# Side-chain substitutions at an antibody interface with rubrerythrin

The antibody Fv studied here covers a helical surface of bacterial rubrerythrin, where a tryptophan, leucines and histidines lie among many charged side chains. All structures and outcomes below are computed from models of the interface, and none has been measured.

Target sequence: MALEMDFSRLDGQDALDIAIVIEDEAQVAYEHLADWVAGDGNTEAAEFFKRMAVREKRHKEEITARRAELFGDSPPRYDDAAPWEAEVPDYEALGRKVSLEEAFNVAMGAETRAHDFYAGALEYIEEPKIAELFDWLRKAELEHQRMLTEEMEQHLG

Starting design: VH: QVQLVQSGSELKKPGASVKVSCKASGYLSDDDVINWVRQAPGQGLEWMGWIEVDDGYPTYAQGFTGRFVFSLDTSVSTAYLQISSLKAEDTAVYYCARSGDPDVFVYESDDYYAVWGQGTTVTVSS VL: DIQMTQSPSTLSASVGDRVTITCRASQSISNWLAWYQQKPGKAPKLLIYKASSLQSGVPSRFSGSGSGTEFTLTISSLQPDDFATYYCQQIYISPYTFGQGTKLEIK

Numbering runs sequentially along each chain. Binder residues are marked VH or VL, and unmarked residues belong to the target. Each trial modifies the template, meaning the best design so far, and is compared with it.

## 1. VL Ser30→Asp and VL Ile93→Asn

VL Ser30 in CDR-L1 hydrogen-bonds to Asp135 and Arg138, while VL Ile93 in CDR-L3 rests against Leu142 and Arg146. In the prediction, the variant looks like a far worse binder than the template and is set aside.

No reliable bound arrangement emerges, so the new contacts are unknown. A carboxylate near Asp135 and the loss of hydrophobic contact with Leu142 are both plausible causes.

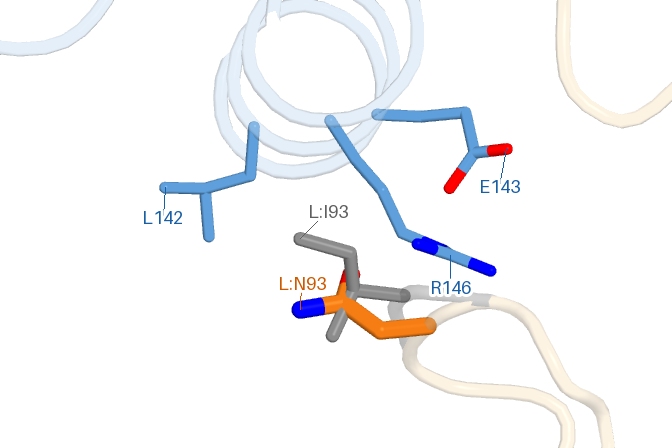
VL Ile93→Asn is shown near Leu142, Glu143 and Arg146, with the old side chain gray, the new one orange and target residues blue. Each close-up shows one of several predicted models, with close polar atoms joined by dashes; the description keeps to bonds found in a majority of the models.

## 2. VH Phe105→Tyr and VL Pro95→Leu

VH Phe105 in CDR-H3 lies against Glu132, Leu133 and Trp136 and has a backbone hydrogen bond with Glu62. VL Pro95 in CDR-L3 only grazes Arg146. After these substitutions, predicted affinity is about the same, and the template stands.

The tyrosine hydrogen-bonds to Glu132 and contacts Glu62 and Trp136. Elsewhere, VH Tyr57 gains contacts with Met147 and Glu151, while VH Tyr107 loses Arg66 and Glu132. These changes may offset each other.

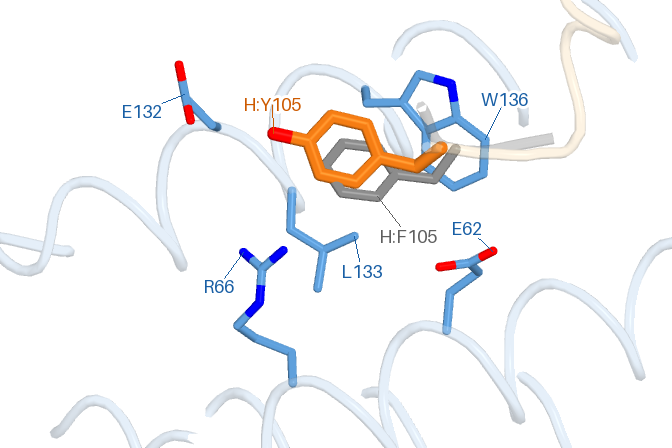
VH Phe105→Tyr is shown among Glu62, Arg66, Glu132, Leu133 and Trp136.

## 3. VH Asp55→Gly and VL Tyr92→Trp

VH Asp55 in CDR-H2 has marginal contact with Arg51, and VL Tyr92 in CDR-L3 leans on Lys139 and Leu142. Modelled binding holds roughly steady, and neither substitution is kept.

Glycine makes no lasting contact, while tryptophan keeps the tyrosine's partners. Either aromatic ring apparently suits the leucine and the aliphatic stem of the lysine.

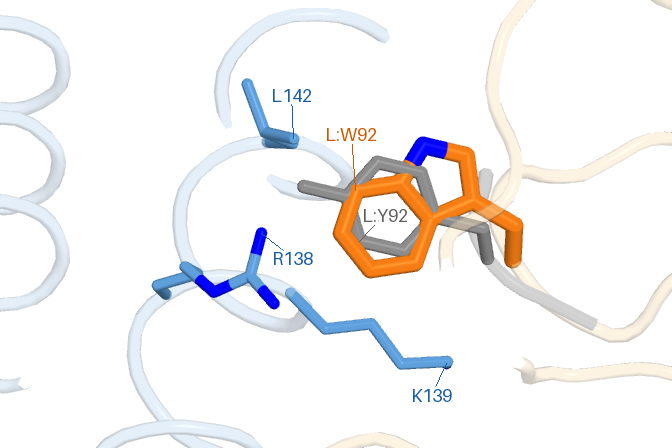
VL Tyr92→Trp is shown beside Arg138, Lys139 and Leu142.

## 4. VL Ser30→Arg and VL Ser94→Phe

VL Ser30 bonds to Asp135 and Arg138, and VL Ser94 in CDR-L3 hydrogen-bonds to Glu143 and Arg146. This variant is little different in computed binding, so the template remains.

The arginine forms a salt bridge with Asp135 but approaches the like-charged Arg138. The phenylalanine lies against Arg146 without the serine's hydrogen bonds. The new attraction may simply pay for these costs.

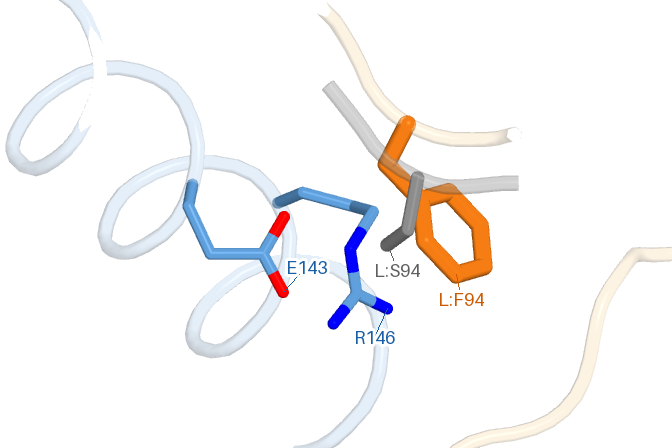
VL Ser94→Phe is shown with Glu143 and Arg146.

## 5. VH Phe105→Tyr and VL Ile91→Leu

The substitution at VH Phe105, beside Leu133 and Trp136, is now paired with one at VL Ile91, whose CDR-L3 backbone bonds to Lys139. The pair is expected to leave the complex about as stable as before and is not adopted.

Tyrosine preserves the phenylalanine's contacts, and leucine preserves the backbone bond, which probably depends little on the side chain.

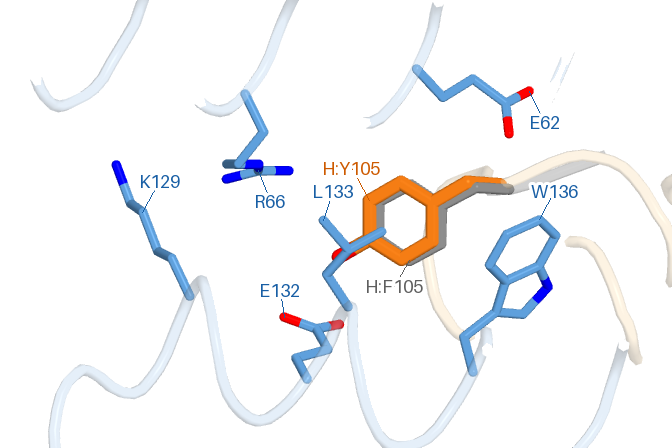
VH Phe105→Tyr is shown with neighbours including Glu62, Glu132, Leu133 and Trp136.

## 6. VH Val104→Ile and VL Tyr92→Arg

VH Val104 in CDR-H3 brushes Arg58, Glu62 and Trp136, while VL Tyr92 covers Lys139 and Leu142. With both substitutions included, the binder is predicted to fall far short of the template, and they are discarded.

The variant cannot be placed on the target with confidence. Replacing an aromatic ring with a positive charge near Lys139 and Arg138 is a likely cause, although the isoleucine may also contribute.

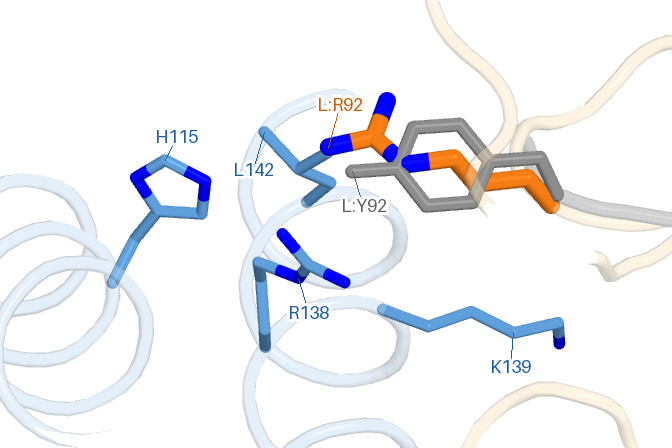
VL Tyr92→Arg is laid onto the earlier design's pose, near His115, Arg138, Lys139 and Leu142.

## 7. VH Asp103→Tyr and VH Phe105→Arg

VH Asp103 in CDR-H3 forms a salt bridge with Arg55 and hydrogen bonds with His59 and His144. VH Phe105 occupies the patch around Leu133 and Trp136. The modelled variant looks like a worse binder, and the template is retained.

The tyrosine reaches Glu143 and Met147 but gives up the salt bridge and the His144 bond. The arginine has only a backbone bond with Trp136. Lost charge pairing, lost aromatic packing or both probably outweigh the gains, which include a salt bridge from VH Asp31 to Arg58.

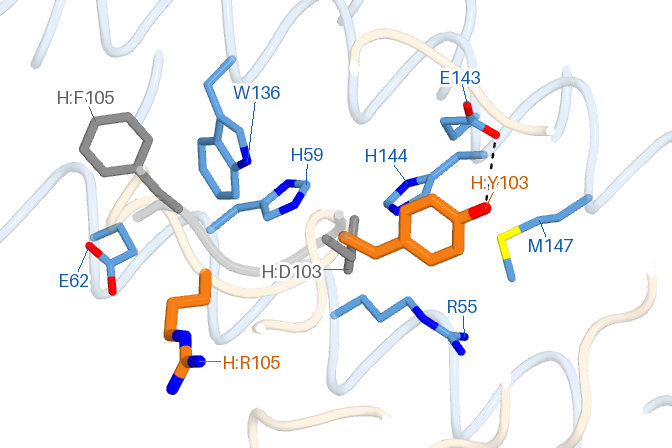
VH Asp103→Tyr and VH Phe105→Arg are shown with Arg55, His59, Glu62, Trp136, Glu143, His144 and Met147.

## 8. VH Val104→Lys and VL Ser30→Tyr

VH Val104 makes only light contact around Arg58, and VL Ser30 bonds to Asp135 and Arg138. After these substitutions, predicted affinity is higher, and the variant becomes the template.

The tyrosine hydrogen-bonds to Arg138 and also lies against it, as aromatic rings often do with arginine. The lysine runs alongside Arg58 despite their like charges. Added packing may explain the gain, but this trial does not separate the substitutions.

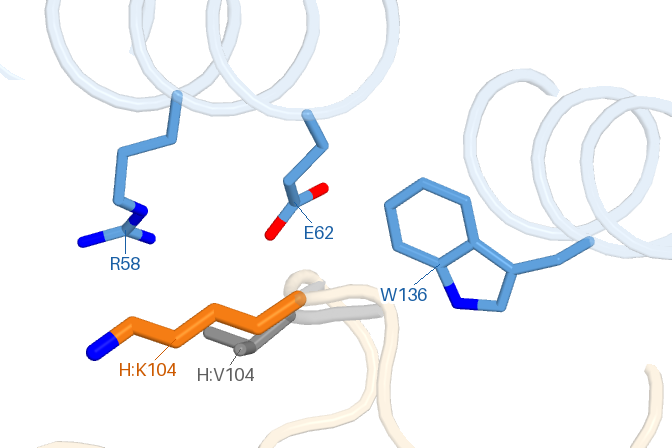
VH Val104→Lys is shown near Arg58, Glu62 and Trp136.

## 9. VH Tyr57→Phe and VL Pro95→Tyr

VH Tyr57 in CDR-H2 rests on Arg51, while VL Pro95 scarcely reaches Arg146. Computed binding holds at about the same level, and the template stays.

Phenylalanine maintains the Arg51 contact, and the new tyrosine hydrogen-bonds to Glu150. VL Tyr96 gains a bond to Lys139, but VH Asp55 loses a salt bridge with Arg51 and VL Ser94 a backbone bond with Arg146, perhaps cancelling the benefit.

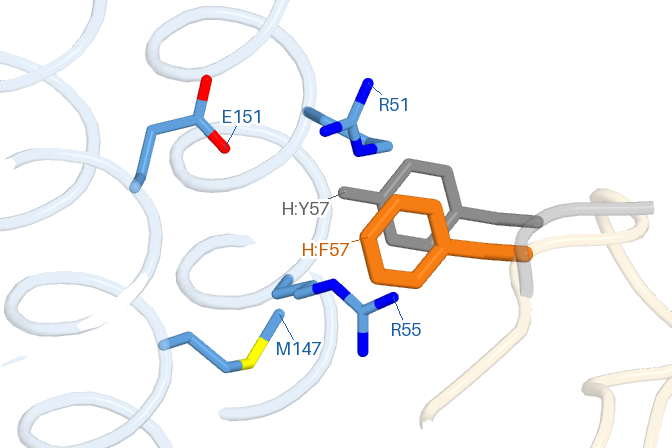
VH Tyr57→Phe is shown with Arg51, Arg55, Met147 and Glu151.

## 10. VH Pro102→Ile and VH Asp111→Tyr

Both positions lie in CDR-H3. VH Pro102 has a backbone hydrogen bond with Trp136, which VH Asp111 only skims. This variant is a stronger predicted binder than the template and replaces it.

Isoleucine keeps the backbone bond and adds contact with Glu143. The tyrosine both packs against Trp136 and hydrogen-bonds to it, while VL Trp32 loses its contact there. Fuller engagement of the target's tryptophan is a plausible reason, though either substitution could contribute.

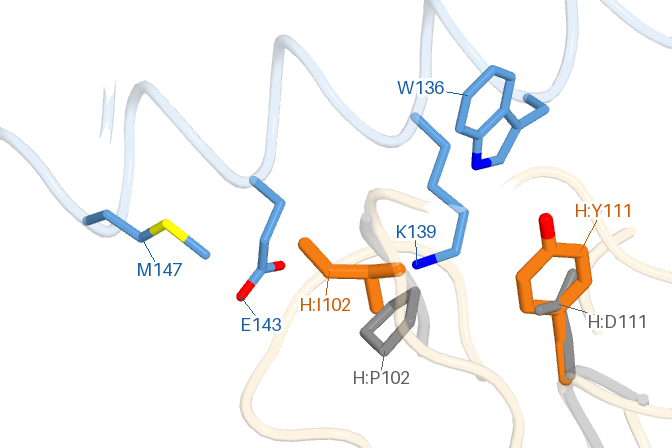
VH Pro102→Ile and VH Asp111→Tyr are shown with Trp136, Lys139, Glu143 and Met147.

## 11. VH Leu28→Thr and VH Ser29→Phe

Neither of these CDR-H1 residues has a persistent target contact. The substitutions are expected to leave the strength of the complex essentially unchanged and are not carried forward.

The new side chains also stay clear of the target, which probably explains the result.

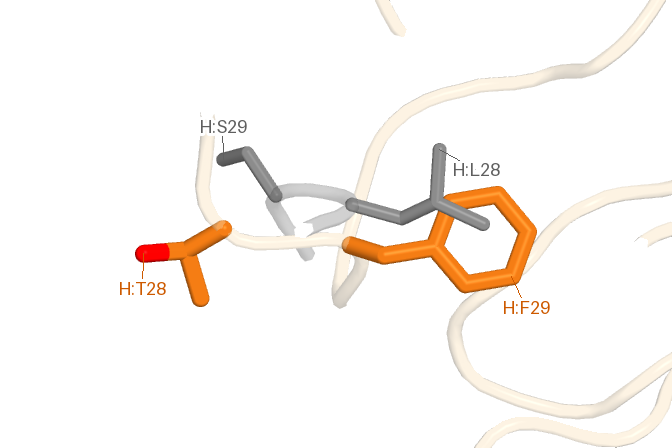
VH Leu28→Thr and VH Ser29→Phe are shown with no target residue close enough to draw.

## 12. VH Asp55→Ser and VH Tyr57→Gln

VH Asp55 lightly touches Arg51, while VH Tyr57 now both rests on it and hydrogen-bonds to it. With these substitutions, the binder is predicted to track the template closely, and the template is kept.

Serine has no stable contact, and glutamine lies against Arg51 without the hydrogen bond. This site therefore seems not to require an aromatic ring.

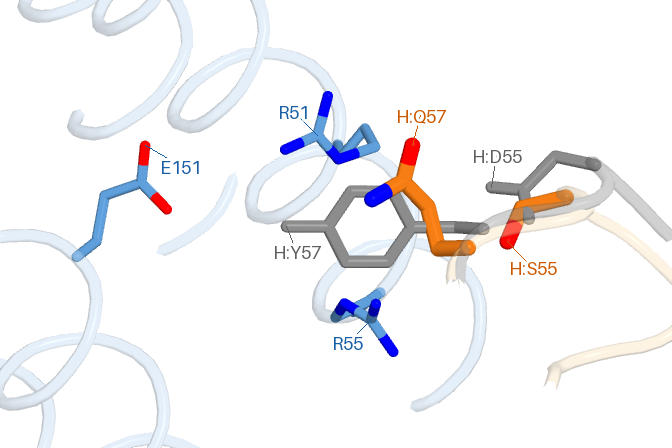
VH Tyr57→Gln and VH Asp55→Ser are shown near Arg51, Arg55 and Glu151.

## 13. VH Asp55→Asn and VH Ile102→Thr

VH Asp55 sits at the fringe of Arg51, and VH Ile102 contacts Glu143 and bonds through its backbone to Trp136. The modelled variant looks like neither a better nor a worse binder and is not adopted.

Asparagine does not engage the target. Threonine retains the backbone bond and leans on Lys139 instead, suggesting that side-chain identity matters little here.

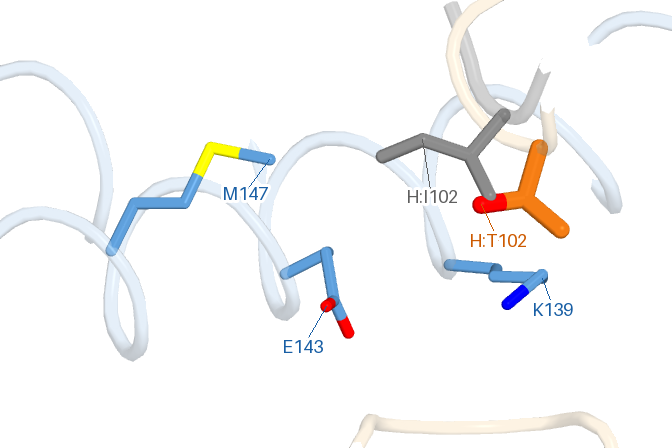
VH Ile102→Thr is shown with Lys139, Glu143 and Met147.

## 14. VH Ile102→Pro and VH Lys104→Val

These substitutions restore the starting residues. VH Ile102 contacts Glu143, VH Lys104 contacts Arg58, and both have backbone bonds with Trp136. After the reversion, predicted affinity is about the same, and the template stands.

Proline keeps its backbone bond, valine touches Arg58 without charge repulsion, and VH Glu52 and VH Asp55 gain salt bridges with Arg51. The result suggests that VL Tyr30 and VH Tyr111, which both remain, account for most of the earlier gains.

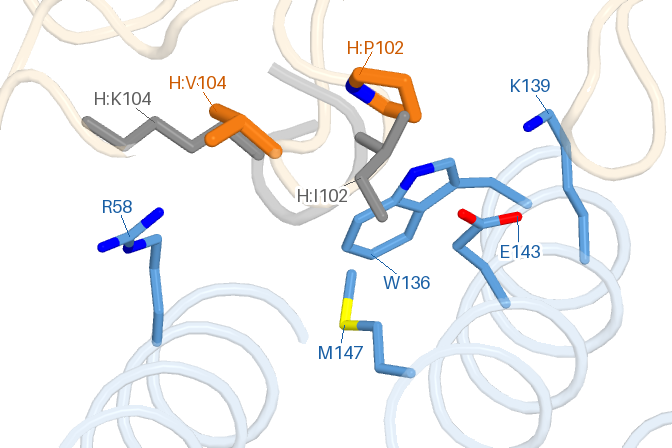
VH Ile102→Pro and VH Lys104→Val are shown with Arg58, Trp136, Lys139, Glu143 and Met147.

## The final design and what the predictions favor

The best design overall comes from trial 10 and is predicted to bind far better than the start. It carries VH Pro102→Ile, VH Val104→Lys, VH Asp111→Tyr and VL Ser30→Tyr.

Final design: VH: QVQLVQSGSELKKPGASVKVSCKASGYLSDDDVINWVRQAPGQGLEWMGWIEVDDGYPTYAQGFTGRFVFSLDTSVSTAYLQISSLKAEDTAVYYCARSGDIDKFVYESDYYYAVWGQGTTVTVSS VL: DIQMTQSPSTLSASVGDRVTITCRASQSIYNWLAWYQQKPGKAPKLLIYKASSLQSGVPSRFSGSGSGTEFTLTISSLQPDDFATYYCQQIYISPYTFGQGTKLEIK

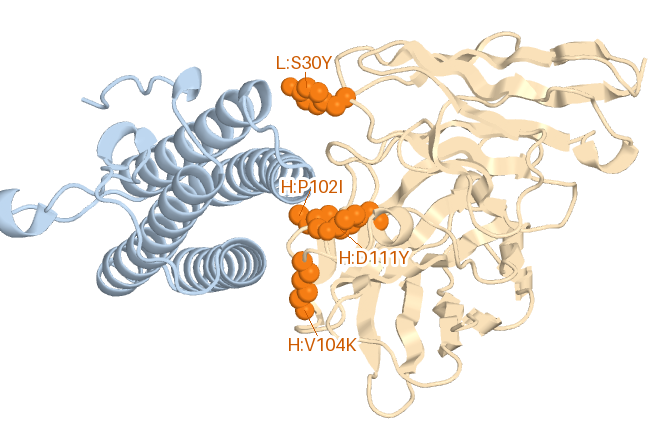
The final complex is shown with the target pale blue, the binder pale orange and side chains that differ from the start as orange spheres.

The predictions favor aromatic side chains along the target helix running through Trp136: tyrosine at VH 111 against Trp136, tyrosine at VL 30 against Arg138, phenylalanine or tyrosine at VH 105, and tyrosine or tryptophan at VL 92 over Lys139 and Leu142. They also favor keeping VH Asp103 as a polar anchor among Arg55, His59 and His144, and hydrophobic VL Ile93 beside Leu142. VH 28, 29, 55, 57 and 102 and VL 91, 94 and 95 tolerate the replacements tried.

The predictions argue against replacing the rings at VL 92 or VH 105 with arginine, removing the acid at VH 103, placing an acid at VL 30 or making VL 93 polar. Each of these cautions is an inference from substitutions made in pairs.